At the heart of this site on the target is a glutamate, a negatively charged side chain on a helix with greasy neighbors. The target is a glycosyltransferase from Eubacteriales, possibly one domain of it; such enzymes transfer sugars onto acceptor molecules. The binder is an antibody Fv, a VH paired with a VL, each numbered sequentially along its own chain.

Target sequence: MTNKEKNFASAVVYIHNAENRVEIFLTTIMEVMEENFEHSEIICVNDSSDDNSLNLIKKVSVLASTTSISVINMSYFHGLELSMNAGVDMSIGDFVFEFDNTYVSASKDGV
Starting design: VH: QVQLQQSGAELMNPGASVKISCKSTGYTSTKYKIEWVKQRPGHGLEWMGEIWPLIDITNHNEKFKGKAIFTADASSNTAYMELSSLTSEDSAVYYCARSDFPRPNILEYWGQGTLVTVSA VL: DVLMTQTPLSLPVSLGDQASISCRSSQTLQGIFGEYFVEWYLQKPGQSPKLLIYKLSNRASGVPDRVSGSGSGTDFTLKISRVEAEDLGVYYCFQANQKPSTFGGGTKLEIK

The two are predicted to dock like this:
Amino acid sequence: MTNKEKNFASAVVYIHNAENRVEIFLTTIMEVMEENFEHSEIICVNDSSDDNSLNLIKKVSVLASTTSISVINMSYFHGLELSMNAGVDMSIGDFVFEFDNTYVSASKDGV
Amino acid sequence: QVQLQQSGAELMNPGASVKISCKSTGYTSTKYKIEWVKQRPGHGLEWMGEIWPLIDITNHNEKFKGKAIFTADASSNTAYMELSSLTSEDSAVYYCARSDFPRPNILEYWGQGTLVTVSA
Amino acid sequence: DVLMTQTPLSLPVSLGDQASISCRSSQTLQGIFGEYFVEWYLQKPGQSPKLLIYKLSNRASGVPDRVSGSGSGTDFTLKISRVEAEDLGVYYCFQANQKPSTFGGGTKLEIK
């Protein structure tokens, strides 16, 4: 059954020094985007991480099947707000969802 | 349907190394993790670490970094854990467990365990 | 590291009793969509652990409906409404929301 939303959805994801969480963070977002949207993208905004986060983003992104995955690398630390603005500016979706580790701003119903 | 078969029990001398295998059989995808779990006699379960063969990611519990090495052979659907510099503290049952994408980290399939005994 | 603290360590019951096992995490296990990354495993004597409950409250295949999981925040509970002999063993809670993944210390469900 293909009861998926047909409008394009963008997930903008903030990442800074999240090597211990990024695997489950991204795989969870991938599962939801691929289950609920026919067309989707994930934009990872890497805010100058100095741990293994960027390498893990690249490796984990191989698991995606229908969602396109992009990475924006901030050249120096900008913080959540400016980094997410950059990610949103690059998004092409009709719906744009913002995610970070410090709070959840969207639910499946709030998309 | 997926079954994990581990190699047999090992009786080892202190200071030696041992390599434990964990073979997946049945229908399986390539998007999976193998997790390794230690259980000393009379103790609980302790997560040692994991390997994602497809995307070449390994993670260790810091306690086992330098003690355990995780490898895999995708052509034979077999994962391995090698324990080095064995001491009596390494005497335990070692389990492998498997989780498949999209639900990684949910240990749905477990091997039968491999008893490693390190003589005093 | 996320600590998983189980209570009680031992839970003696009579067959037919309700059993309740608690697990407390040192950090929230809530994911970004409101789900909880908490699993429960049962290890019967002489056997490998088996998955009972995943993501807080979902029963694995073959797990009877008398076994249920619940909780929120950092407090999680496994309940067995009518204990049968096949329920005896050691129960472990587990998290993999943050590496390293961690097990609780275990709760032994045994006959009085």

Every structure here is a computed model, and every verdict on binding is derived from such models, not from an experiment.

What does the starting design do at the site? The glutamate is target E23. VH K33 forms a salt bridge with it and VH W52 a hydrogen bond, while VH E50 sits nearby with the same negative charge. Around this, VH covers the helix residues K59 to L63, and VL F33 and its neighbors cover F25, T28, I29, V32 and the strand residue F99. Each trial below changes the template, meaning the best design at that point.

What happens with VH I55L/VL Q30E/VL I32P? I55, in CDR-H2, lies against target K59, V60, V62 and L63. In CDR-L1, I32 rests on F25, I29 and F99, while Q30 has no lasting contact.

Result: the triple mutant is a better predicted binder and becomes the template. L55 keeps V60, V62 and L63, P32 adds T28 to its old contacts, and E30 still touches nothing. VH N105 now reaches I24. The gain belongs to the three mutations together, and the contacts do not say which matters.

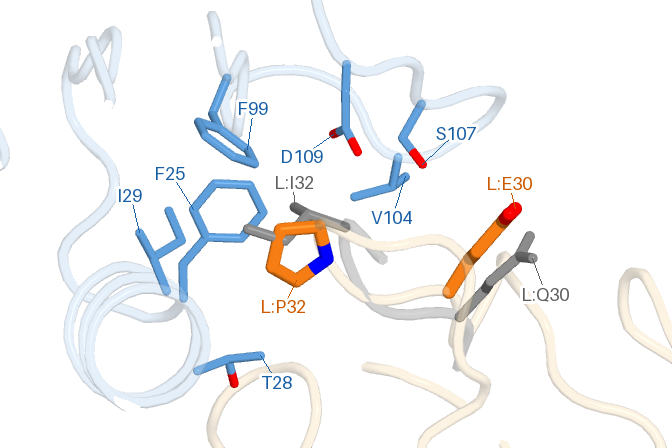
Close-up of VL I32P and VL Q30E near target F25, T28, I29 and F99, with old side chains gray, new ones orange and the target's residues blue. Here and below, any dashes link polar atoms that lie close in one sampled model; the text follows the consensus of the predictions, so the two can differ.

Does CDR-H2 prefer leucine or isoleucine at its other greasy position, VH I57L? I57 sits against target L56 and K59.

Result: the leucine version is a better predicted binder, and it is the new template. L57 touches the same two residues. Nearby, VH L55 swaps V60 for K59, and VL K99 forms a salt bridge with E23. The two side chains are equal in size and greasiness, so contacts at this position do not explain the gain.

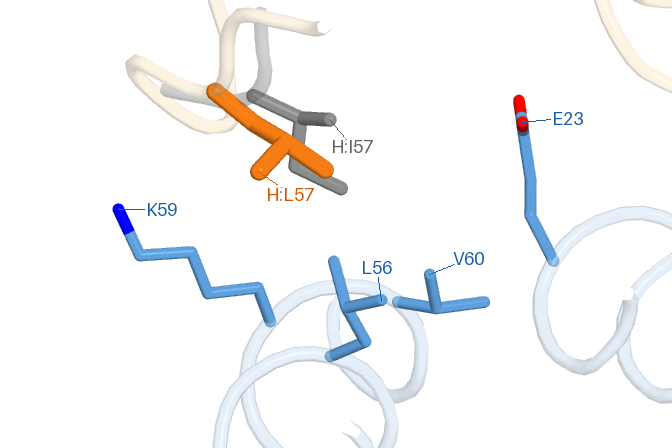
Close-up of VH I57L with target E23, L56, K59 and V60.

Can the CDR-L1 proline give way to an aromatic ring that also forms hydrogen bonds, VL P32H? P32 covers target F25, T28, I29 and F99.

Result: with histidine the design is a poorer predicted binder, so the template stays. H32 hydrogen-bonds to the backbone of N101 and touches V104 and S105 of the target, but it leaves T28 and I29. VH R103 also gains a salt bridge with E31. The new polar contacts probably do not repay the nonpolar ones given up.

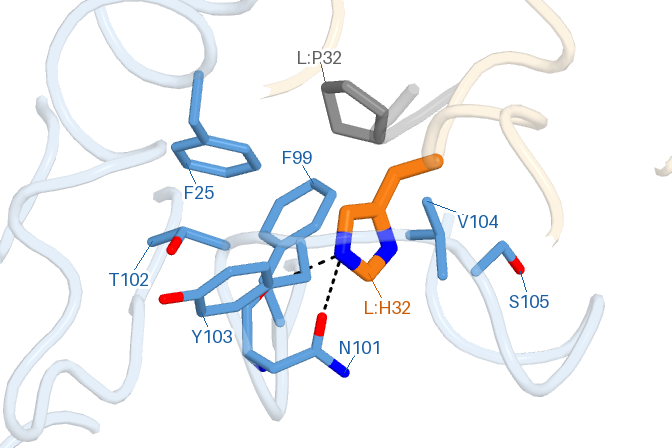
Close-up of VL P32H with target F25, F99, N101, T102, Y103, V104 and S105.

What if three contact positions change at once, VH L55N/VH P104Q/VL F33P? L55 touches target K59, V62 and L63; P104, in CDR-H3, touches T27; F33, in CDR-L1, fills the space between T28, I29, V32 and F99.

Result: this is a far poorer predicted binder, and the template is kept. N55 hydrogen-bonds to the backbone of K59 and Q104 to T27, yet P33 holds only T28, and VH D56 loses its backbone hydrogen bond to K59. Lost greasy contact is a likely cause, though the trial cannot divide the blame.

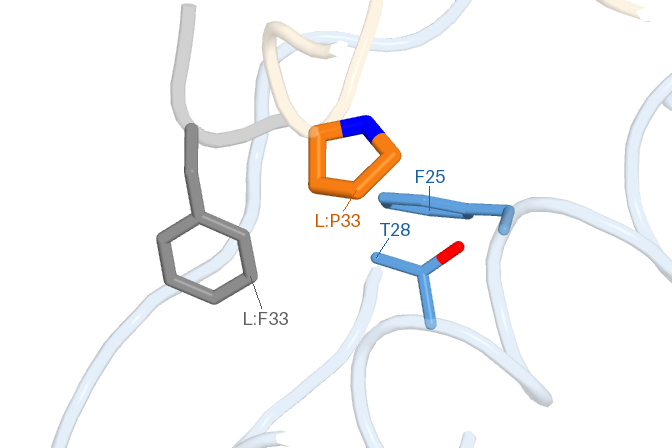
Close-up of VL F33P near target F25 and T28, with the old binder laid onto the new pose.

How much rests on the lysine of CDR-H1 in VH K31I? K31 lies along target L63 and hydrogen-bonds to its backbone.

Result: the isoleucine variant is a far poorer predicted binder; the mutation is dropped. I31 only grazes L63, and VH L55 and F101 lose their contacts with K59 and T27. Isoleucine's side chain cannot form a hydrogen bond, which probably accounts for part of the drop.

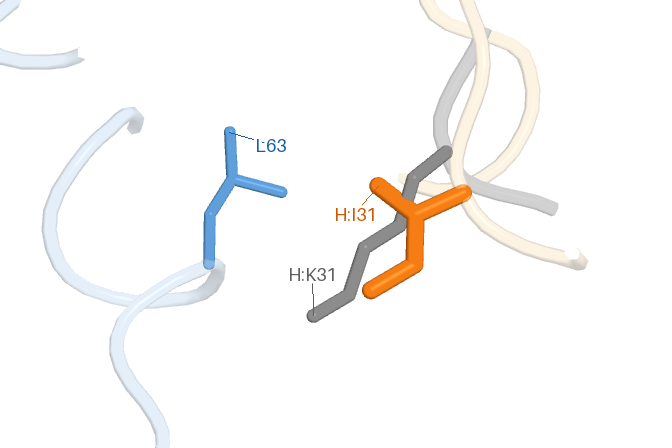
Close-up of VH K31I with target L63.

Would smaller or more flexible side chains do in VH P102N/VL P32T/VL F33M? P102, in CDR-H3, touches target E31, P32 covers F25, T28, I29 and F99, and F33 sits among T28, I29, V32 and F99.

Result: a far poorer predicted binder emerges, and the template remains. The binder moves to another part of the target, where N102 meets T2, N3 and N36, T32 meets D94, and M33 meets N7 and F8. The original site has evidently lost its hold, but which mutation loosens it is unclear.

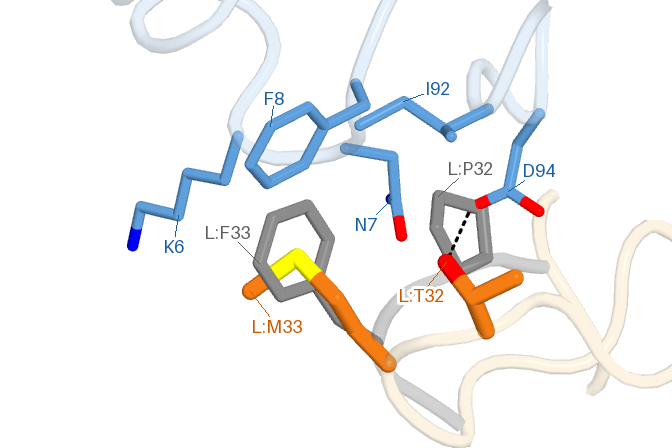
Close-up of VL P32T and VL F33M near target K6, N7, F8, I92 and D94, with the old binder laid onto the new pose.

What does the CDR-H3 aromatic contribute, as probed by VH F101G? F101 covers target T27, M30 and L63.

Result: the glycine variant is a poorer predicted binder and is not carried forward. G101 has no lasting contact. Around it, VH K31 loses its hydrogen bond to L63 and W52 its hydrogen bond to E23, though W52 now touches T27. Glycine has no side chain to fill the space, so the neighbors probably lose support.

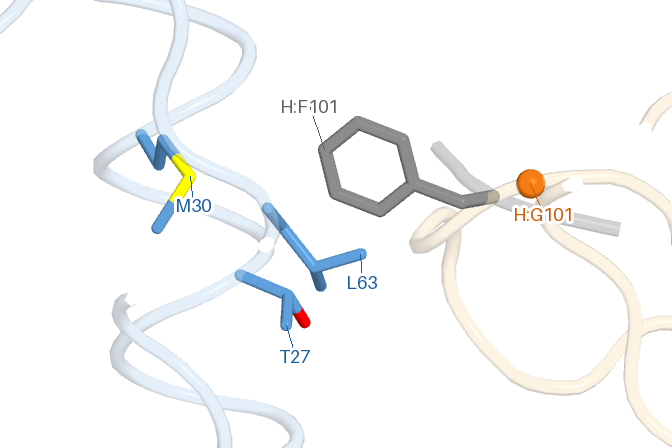
Close-up of VH F101G with target T27, M30 and L63.

Is there use for a greasy side chain in CDR-L3, at VL N97L? N97 makes only slight contact with target N20, R21 and I24.

Result: the leucine variant is a better predicted binder and takes over as the template. L97 now rests on F25, while VH N105 lets go of I24. A nonpolar side chain against an aromatic one is a plausible source of the gain.

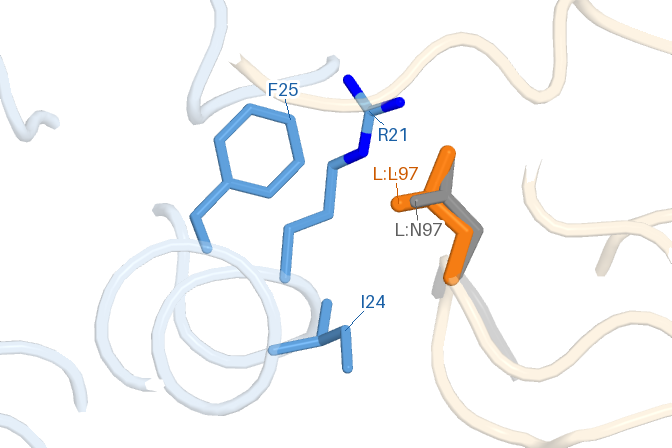
Close-up of VL N97L with target R21, I24 and F25.

Does the CDR-L1 glycine have room for a side chain, VL G31T? G31 lies close to target F25 and N101 but touches them lightly.

Result: threonine makes a far poorer predicted binder, and the template is unchanged. T31 itself has no lasting contact. VL P32 loses T28 and I29, and L97 loses F25, although VL K55 gains a salt bridge with E31. The added bulk probably disturbs the loop's fit.

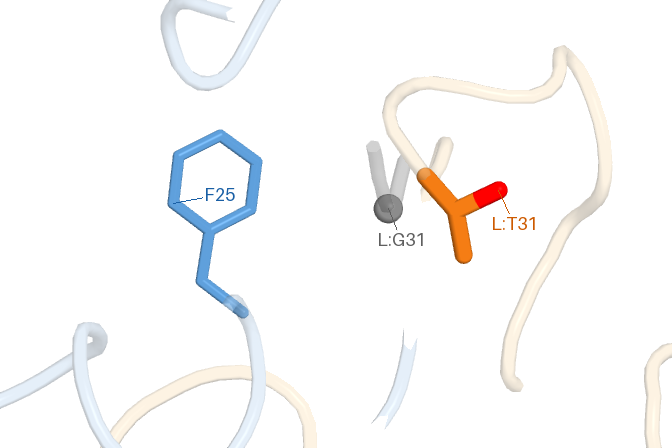
Close-up of VL G31T with target F25.

What follows from VH L55I/VH P104A/VL L97N, which restores two earlier residues? L55 touches target K59, V62 and L63, P104 touches T27, and L97 touches F25.

Result: the combination is a poorer predicted binder, leaving the template in place. I55 gains V60, but A104 only brushes I24 and N97 returns to its faint contacts. L97N on its own would recreate the earlier, poorer design, so it probably contributes; the shares of the other two are unknown.

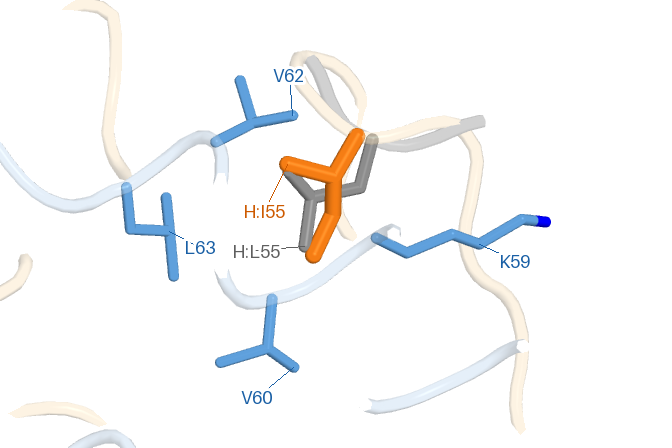
Close-up of VH L55I with target K59, V60, V62 and L63.

Can the site take a larger ring in CDR-H2 with polar residues in VL, as in VH L57F/VL F33Q/VL K99S? L57 touches target L56 and K59; F33 touches T28, I29, V32 and F99; K99 has a backbone-to-backbone hydrogen bond with N20 and a salt bridge with E23.

Result: this is a far poorer predicted binder, and nothing carries over. The model settles on no dependable pose, so there are no new contacts to read. F33Q swaps a greasy ring for a polar chain in a mostly nonpolar pocket, a possible cause among three.

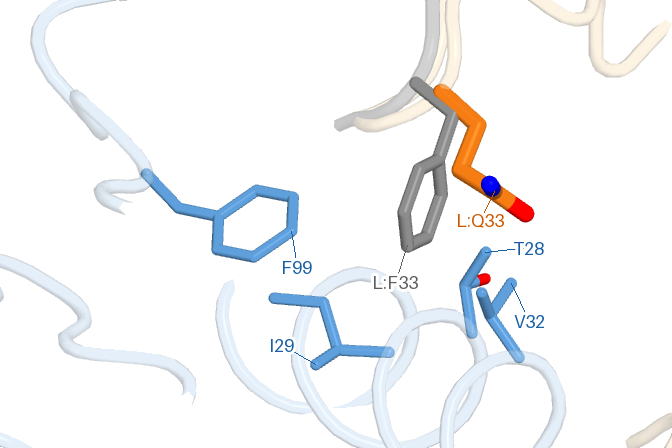
Close-up of VL F33Q with target T28, I29, V32 and F99.

How much does the second CDR-H3 proline matter in VH P104G? P104 touches target T27.

Result: glycine leaves the design an equal predicted binder, more or less, and the template stands. G104 has only slight contact with I24. The contact with T27 therefore seems to count for little.

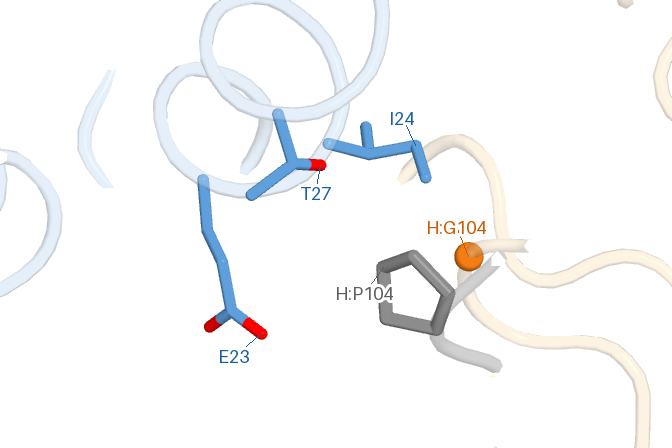
Close-up of VH P104G with target E23, I24 and T27.

What about a residue away from the interface, VH I34V? I34, in CDR-H1, has no lasting contact with the target.

Result: this too is an equal predicted binder, near enough, and the template does not change. V34 also touches nothing on the target. A slightly smaller greasy side chain here probably alters little.

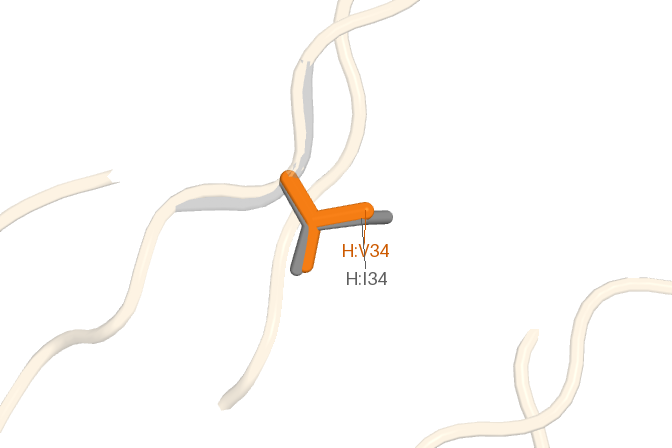
Close-up of VH I34V, with no target residue close enough to be drawn.

What if CDR-H3 and CDR-L3 change together, VH P104V/VH N105S/VL K99Q? P104 touches target T27, N105 only grazes E23 and I24, and K99 pairs with E23 while hydrogen-bonding to N20 backbone to backbone.

Result: the triple mutant is a better predicted binder and becomes the template. V104 covers I24 as well as T27, S105 grazes I24, and Q99 keeps its bond to N20 but gives up the salt bridge. VH L55 also loses K59. V104's wider nonpolar contact may help, but the three mutations are not separated.

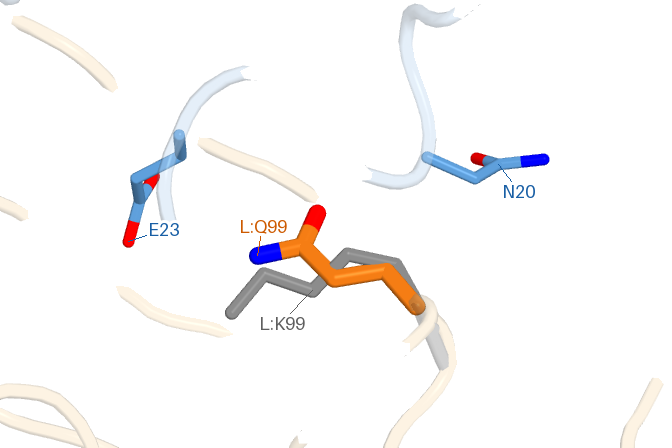
Close-up of VL K99Q with target N20 and E23.

Can VL F33 be replaced by an acid, with nothing else altered, in VL F33E? The ring lies among target T28, I29, V32 and F99.

Result: glutamate gives a far poorer predicted binder, and the template holds. The model finds no pose to trust, so no new contacts can be described. A negative charge is probably a bad match for this mostly greasy pocket.

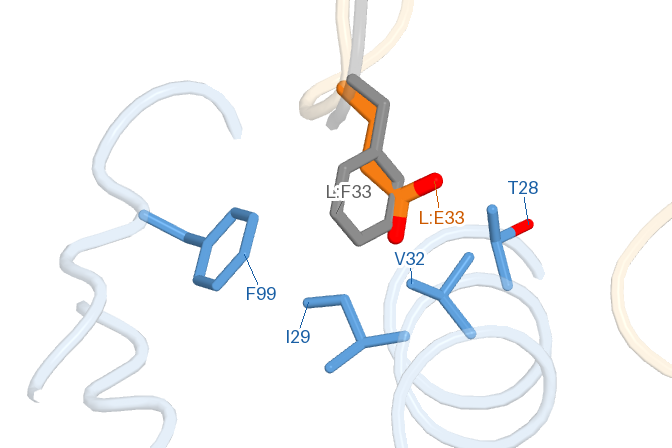
Close-up of VL F33E near target T28, I29, V32 and F99, with the variant laid onto the earlier design's pose.

And what of VH L55Y/VL P32G/VL L97N? L55 touches target V62 and L63, P32 covers F25, T28, I29 and F99, and L97 rests on F25.

Result: the design is a far poorer predicted binder, and the template is retained. Again no reliable pose appears. P32G and L97N both remove nonpolar surface, which may contribute, but the effect of each mutation is hidden.

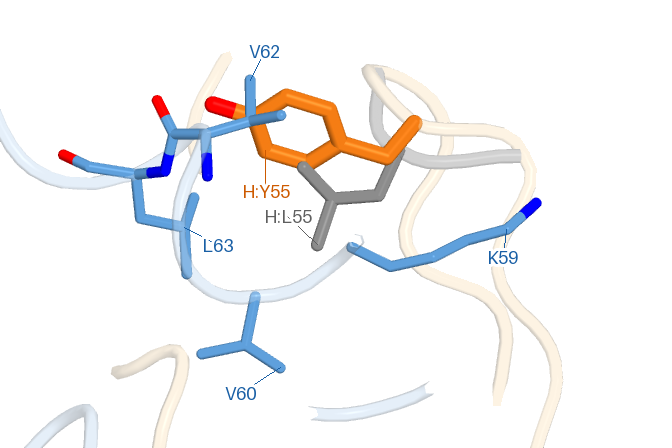
Close-up of VH L55Y near target K59, V60, V62 and L63, with the variant laid onto the earlier design's pose.

Which design stands at the end? It is the template from VH P104V/VH N105S/VL K99Q, which also carries VH I55L and I57L and VL Q30E, I32P and N97L. It is a far better predicted binder than the starting design.

Final design: VH: QVQLQQSGAELMNPGASVKISCKSTGYTSTKYKIEWVKQRPGHGLEWMGEIWPLLDLTNHNEKFKGKAIFTADASSNTAYMELSSLTSEDSAVYYCARSDFPRVSILEYWGQGTLVTVSA VL: DVLMTQTPLSLPVSLGDQASISCRSSQTLEGPFGEYFVEWYLQKPGQSPKLLIYKLSNRASGVPDRVSGSGSGTDFTLKISRVEAEDLGVYYCFQALQQPSTFGGGTKLEIK

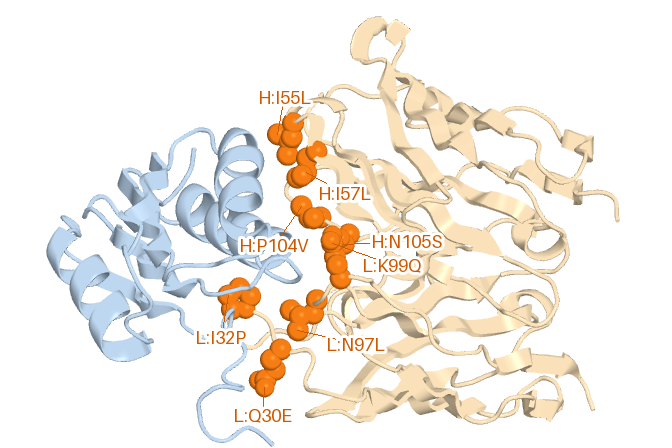
The whole final complex, target pale blue and binder pale orange, with the side chains that differ from the start as orange spheres.

What does this target want from a binder? The predictions favor a large aromatic at VL 33, against T28, I29, V32 and F99: glutamate alone fails badly there, and proline, methionine and glutamine all appear in failed combinations. They favor lysine at VH 31, bonded to the backbone of L63, and phenylalanine at VH 101. VL 31 is best left as glycine.

Greasy residues suit the rim. Leucine beats asparagine at VL 97 and isoleucine at VH 57. Proline at VL 32 beats histidine, while threonine and glycine there are seen only in failed combinations. At VH 55, leucine is in every improved design, but its edge over isoleucine is never isolated; asparagine and tyrosine occur only in failures with other changes.

Some positions are forgiving. VH 104 accepts glycine, and valine there is part of a gain. VL 99 can apparently do without its charge, since glutamine is part of that same gain. E23 still has VH K33 and W52, which are never varied, so keeping them is sensible but untested. Above all, the predictions advise against putting charge into the pocket around VL F33 or bulk onto VL G31.